Nanobody designs against an archaeal SHSP domain-containing protein

The target was an SHSP domain-containing protein from Archaea: MGIAEYVVRELMREFTSKTREFYEFVMPPVDIYEDGSDLVVVADMPGFKKEDIVVRVSGNILSVRATRDRPEPTGIVYWQQRPLKIDKKIPLPFSVAEEDVKATYKEGLLEIRVPLKGAVKIE

The starting nanobody, numbered sequentially along the chain, was: QVQLQESGGGLVQAGGSLRLSCAASGSTSSITVMGWYRQAPGKQRELLASIFWYGTTKYADSVKDRFTISRDNAKNTVYLQINSLKPEDTAVYYCNSEVFEGGRVQPDYWGQGTQVTVSS

A model of the two together, with the target as the first chain:
């Protein structure tokens, strides 16, 4: 391996590590909308086990946390950007009781619903 | 902890109908989805219909014009009305539930199954 090749590989490894940390900070992408009498939060969380996903709420802040293990390939690794952890805080337009939160997780899609009860849209 | 008990299966002539029932007990307030599956001999288990706690229903394309899922919340019971039955509908029908509790989506719960046999 030449010196230039070694330097390029070291720069790529540092870049992908920084990029992974960025994705761990911003992931997952989330849509929030109303559907009937519910507020719906949908998050793309492919590749996590449902038993490793935790959904909590405190006041109006919905927390989605998850962790997973990194694959351990036997060959040369060139790129590793996939987040190993999720810790997302999602502000909701109203306060929610923990017992009112329900969620499902199917095919990498986390769907969280909370009732719009007591929420008054006077404006 | 959720327990599911299916009933209503049996032998029926082609063109006939059955209503399957699935009674849920235990932590039923934590159930988010109830569903019906079937498994014919030598085949994989297939999803037929689901009902979510917020009332929405979904159906497999193969049965959406003949099968209807419904729920009686007072009895914690989900029904599958299966109409215009064909011999290829012969299978063991299973009730399934998904539960959200303690901030987590729990593993699915399954009933024991009920046999539906359609004679020509």
């Amino acid at each position: 391996m030449g010196i230039a090749e070694y330097v390029v590989r070291e720069l790529m490894r540092e870049f992908t590590s920084k990029t992974r940390e960025f994705y761990e900070f911003v992931m997952p992408p989330v849509d929030i909308y109303e559907d009937g009498s519910d507020l719906v939060v949908v998050a793309d969380m492919p590749g996590f086990k449902k038993e490793d996903i935790v959904v909590r709420v405190s006041g109006n802040i919905l927390s989605v946390r998850a962790t997973r293990d990194r694959p351990e390939p036997t060959g040369i690794v060139y790129w590793q950007q996939r987040p190993l952890k999720i810790d997302k805080k999602i502000p909701l337009p109203f306060s929610v009781a923990e017992e009112d939160v329900k969620a499902t997780y199917k095919e990498g899609l986390l769907e969280i619903r909370v009732p719009l009860k007591g929420a008054v849209k006077i404006e | 902890q959720v327990q599911l008990q299916e009933s209503g299966g049996g032998l029926v002539q082609a063109g006939g109908s059955l209503r399957l029932s699935c009674a849920a007990s235990g932590s039923t307030s934590s159930i988010t989805v109830m569903g019906w599956y079937r498994q014919a001999p030598g085949k994989q288990r297939e999803l037929l219909a689901s009902i979510f706690w917020y009332g929405t229903t979904k159906y497999a394309d193969s049965v959406k014009d003949r099968f209807t899922i419904s729920r009686d919340n007072a009895k914690n019971t989900v029904y599958l009305q299966i109409n215009s039955l064909k011999p290829e509908d012969t299978a063991v029908y299973y009730c399934n539930s998904e539960v959200f509790e303690g901030g987590r989506v729990q593993p699915d719960y399954w009933g024991q199954g009920t046999q539906v046999t359609v004679s020509s």

All structures and binding outcomes here were computed, not measured.

The first design made W53L in the nanobody's CDR2, where the tryptophan packed on the target's K102 and R113. With this mutation, binding was predicted to be far poorer. The complex could not be modelled reliably, so new contacts were unknown. Leucine may have been too small to cover those long side chains.

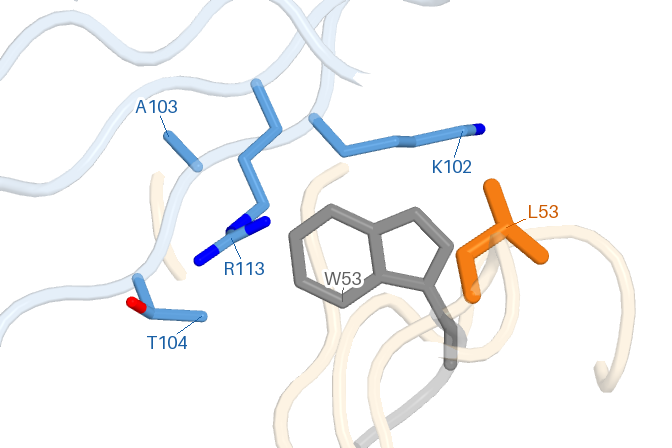
W53L near the target's K102, A103, T104 and R113, with the old side chain gray, the new one orange and target residues blue. Throughout, dashed lines are the polar contacts of just the one model drawn; a bond that most other predictions lack is treated as absent in the text.

W53N replaced the same tryptophan, lying against the target's K102 and R113, with a small polar amide. Under this variant, the predicted interaction was strongly disfavoured. Again no dependable pose emerged, suggesting that the broad ring mattered.

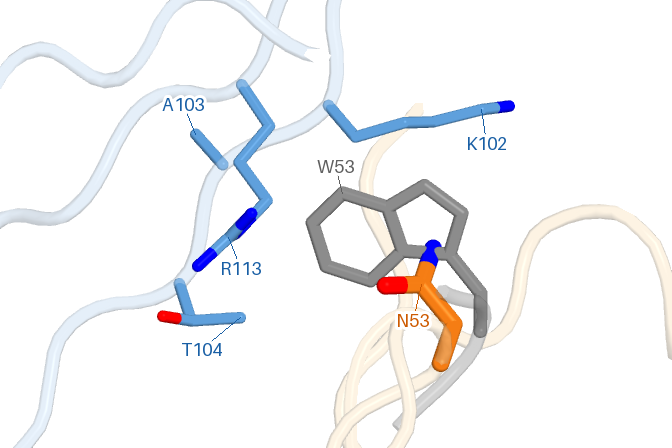
W53N with the target's K102, A103, T104 and R113.

V105F changed a CDR3 valine that packed on the target's K50, A103, T104 and Y105. This variant was predicted to bind better and became the running best. Phenylalanine kept those contacts and also reached the target's I53 and L110, probably filling a hydrophobic hollow more completely. Elsewhere, the nanobody's T32 gained a hydrogen bond to the target's A103 backbone, while its R104 lost one to the E51 backbone and lay near the like-charged R56.

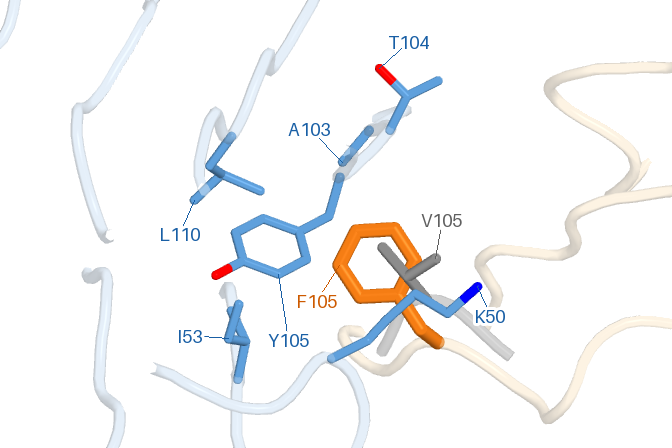
V105F among the target's K50, I53, A103, T104, Y105 and L110.

F105R put arginine in place of that phenylalanine, which touched the target's K50, I53, A103, T104, Y105 and L110. Binding was expected to be much poorer than for the running best. No trustworthy pose was obtained, but a positive charge plausibly suited neither the nonpolar residues nor K50.

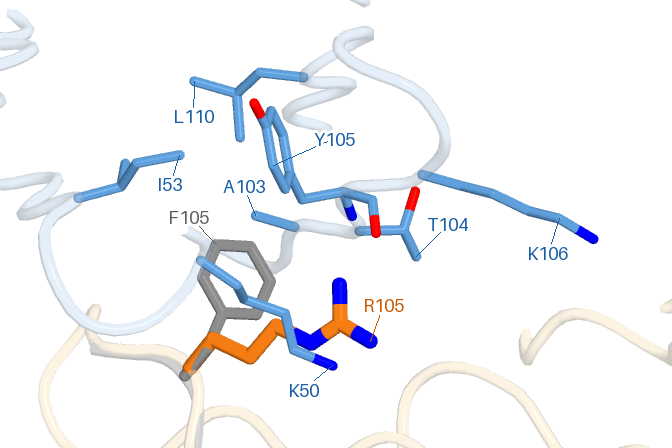
F105R overlaid on the earlier design's pose, with the target's K50, I53, A103, T104, Y105, K106 and L110.

W53R was made on the V105F design, where the tryptophan rested on the target's K102, T104 and R113. The modelled interaction was disfavoured. Arginine packed only on K102, bringing two positive charges together, and hydrogen bonds from the nanobody's S29 to the target's K102 and from Y54 to the target's E111 disappeared. Like leucine and asparagine, it apparently could not replace a flat aromatic surface.

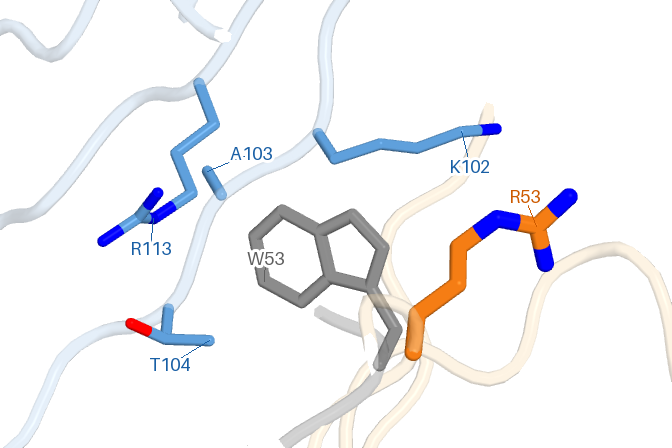
W53R beside the target's K102, A103, T104 and R113.

T32A shortened a CDR1 threonine that packed on the target's K102 and hydrogen-bonded to its A103 backbone. This variant was predicted to bind about the same, and the running best stood. Alanine only grazed the target's A103 and T104. The nanobody's G102 lost a backbone hydrogen bond to the target's R56, while its R104 was no longer close to that like charge. The threonine's hydrogen bond seemed dispensable.

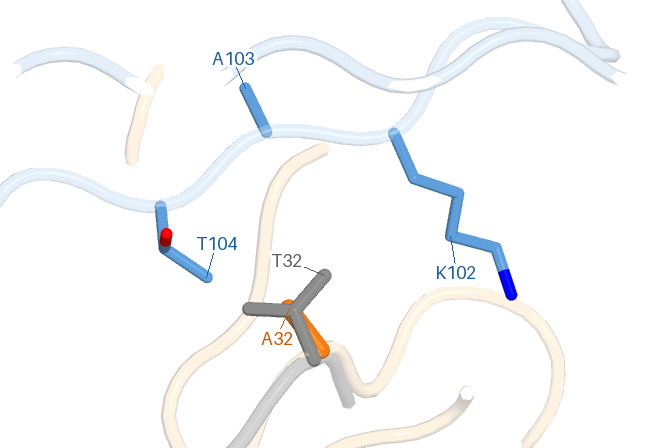
T32A with the target's K102, A103 and T104.

T32V swapped the same threonine, with its contacts to the target's K102 and A103, for a similarly shaped residue without a hydroxyl. Binding was predicted to be far better, and the running best now carried T32V and V105F. Valine packed on the target's K102 and T104. The nanobody's F52 gained contact with the target's K106, although V33 lost the target's T104 and F100 its V101. Taken with alanine, this suggested that nonpolar bulk was worth more here than a hydrogen bond.

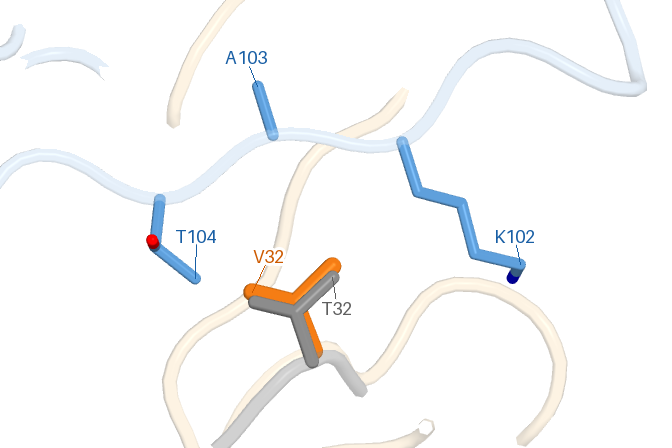
T32V with the target's K102, A103 and T104.

F52H altered a CDR2 phenylalanine lying on the target's T104 and K106. Under this variant, the computed interaction was disfavoured. Histidine only brushed T104, and the neighbouring W53 lost contact with that residue, though the nanobody's F100 regained the target's V101. The smaller, more polar ring probably covered this patch less well.

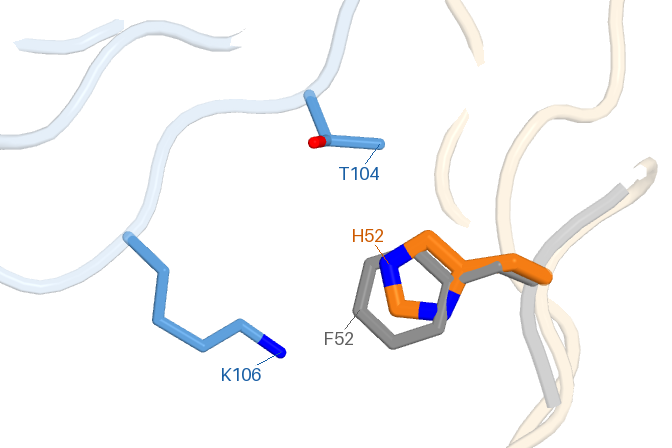
F52H near the target's T104 and K106.

G103E added an acidic side chain to a CDR3 glycine whose backbone hydrogen-bonded to that of the target's V55. This variant was predicted to bind worse. Glutamate kept the backbone bond and formed a salt bridge with the target's R56, but also packed against the like-charged E98 of the target. Repulsion may have offset the new pairing, or the loop may have needed glycine's flexibility.

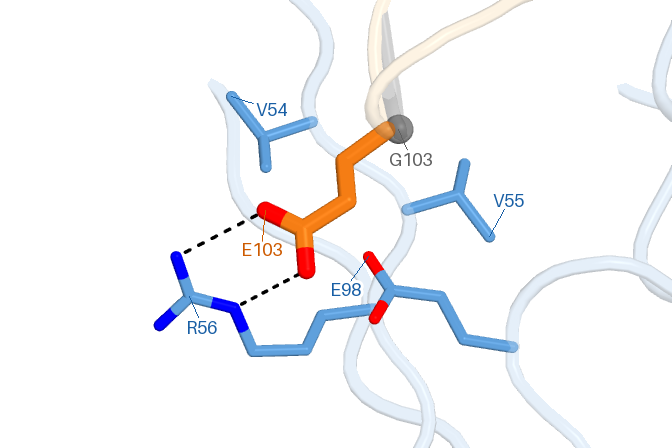
G103E with the target's V54, V55, R56 and E98.

G103R placed the opposite charge on that glycine, again starting from its backbone bond to the target's V55. Binding was expected to be poorer. The bond survived, and arginine formed a salt bridge with the target's E98 while pressing against its R56. Either charge thus met one partner and one repelling neighbour, and both mutations removed glycine's backbone freedom, so either explanation remained possible.

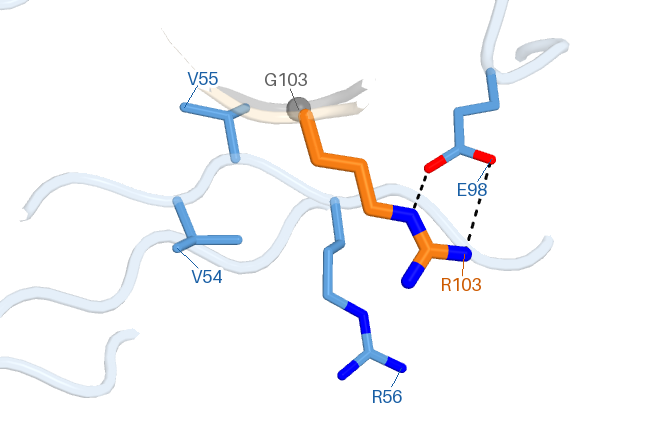
G103R with the target's V54, V55, R56 and E98.

S29K lengthened a CDR1 serine whose backbone hydrogen-bonded to the target's K102. The predicted interaction was essentially unaffected, and the mutation was not kept. Lysine made the same bond and added nothing, presumably because this contact did not involve the side chain.

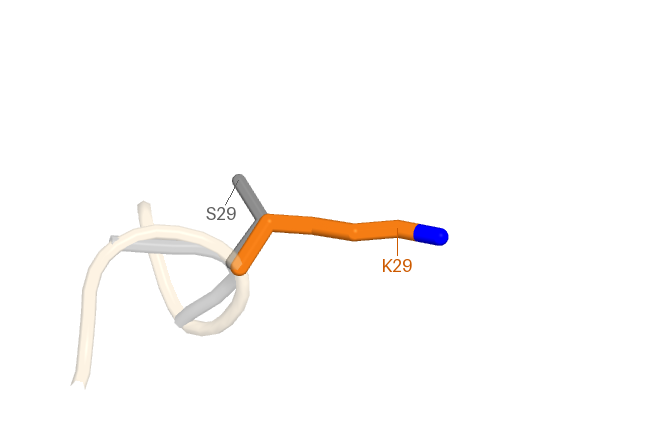
Close-up of S29K, with no target residue near enough to be drawn.

F105L exchanged the ring that touched the target's K50, I53, A103, T104, Y105 and L110 for an aliphatic side chain. This variant was predicted to bind worse. Leucine retained only K50, T104 and Y105. The nanobody's F52, W53 and E98 lost contacts with the target's K106, T104 and K50, respectively, despite gains at its F100 and Q106. Hydrophobicity without the ring's reach appeared insufficient.

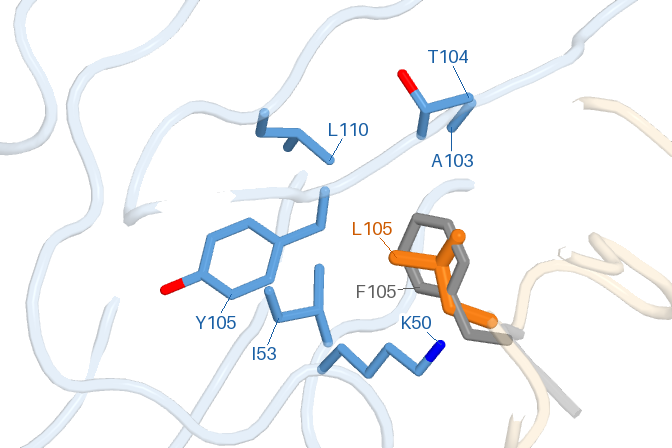
F105L among the target's K50, I53, A103, T104, Y105 and L110.

E98Q neutralised the nanobody's own E98, a CDR3 residue that formed salt bridges with the target's K50 and K106. With this mutation, modelled binding was poorer. Glutamine packed on the target's T104 and hydrogen-bonded to its Y105 backbone, but both salt bridges went, as did the contact of the nanobody's F52 with K106. A negative charge probably suited the two lysines better.

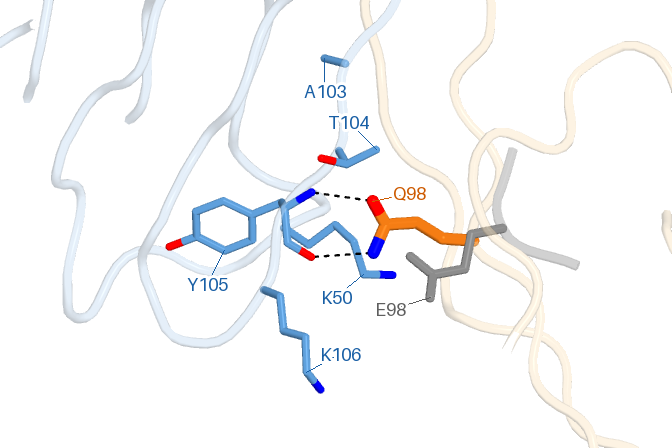
E98Q with the target's K50, A103, T104, Y105 and K106.

F105V restored the original valine, with T32V now present, removing the ring that spanned the target's K50, I53, A103, T104, Y105 and L110. The predicted interaction was strongly disfavoured. Valine touched only K50, and the nanobody's F52, W53 and E98 lost the same contacts as with leucine. The ring likely helped seat the rest of the interface, which T32V could not do alone.

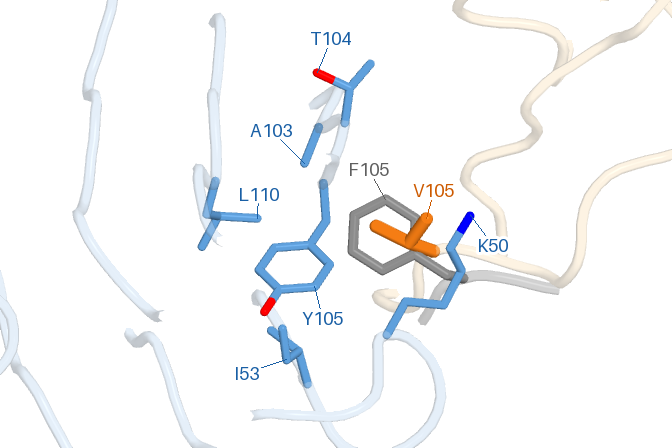
F105V among the target's K50, I53, A103, T104, Y105 and L110.

D108K reversed the charge of a CDR3 aspartate that made only marginal contact with the target's K50. This variant was predicted to bind worse. Lysine found no stable target contact, while the nanobody's F52 and E98 lost the target's K106 and W53 lost its T104. The local contacts did not explain this, though added positive charge near K50 may have been unfavourable.

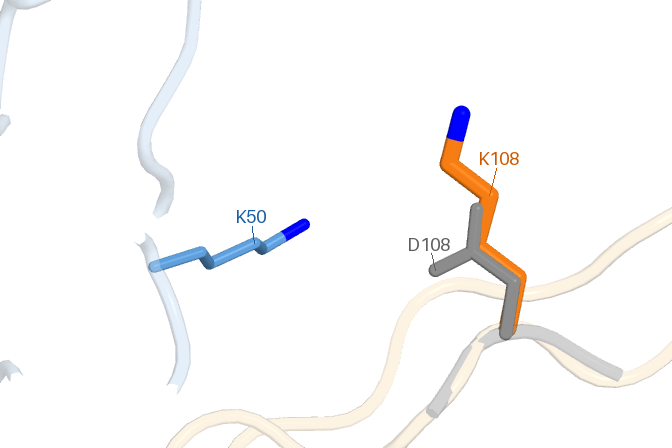
D108K near the target's K50.

The best design overall carried T32V and V105F. It had a confidently modelled interface and was predicted to bind far better than the start: QVQLQESGGGLVQAGGSLRLSCAASGSTSSIVVMGWYRQAPGKQRELLASIFWYGTTKYADSVKDRFTISRDNAKNTVYLQINSLKPEDTAVYYCNSEVFEGGRFQPDYWGQGTQVTVSS

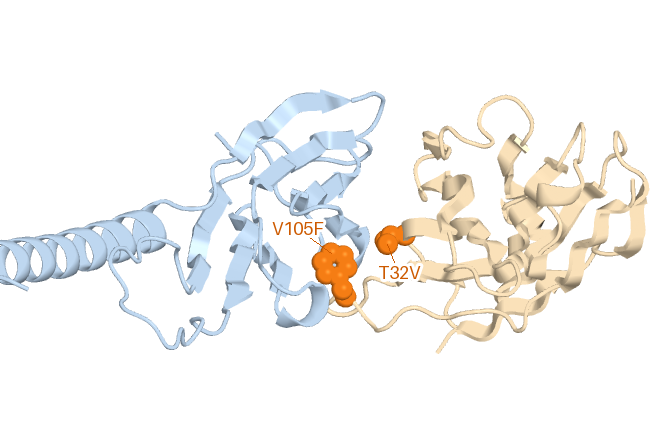
The final complex, with the target pale blue, the nanobody pale orange and the side chains that differ from the start as orange spheres.

The predictions favoured covering the target's strand from K102 to K106 with aromatic and nonpolar side chains. On the nanobody, that meant phenylalanine at 105 reaching the target's I53 and L110, tryptophan at 53 across its K102 and R113, phenylalanine at 52 on its T104 and K106, and valine at 32 on its K102 and T104. They also favoured glutamate at 98 between the target's K50 and K106, glycine at 103 pairing with its V55 backbone, and aspartate over lysine at 108. Position 29 tolerated lysine. The nanobody's Y54, F100 and R104 also made contacts but were never varied. The predictions argued against smaller or more polar replacements for the tested aromatic residues, either charge at 103, and positive charges near the target's lysines.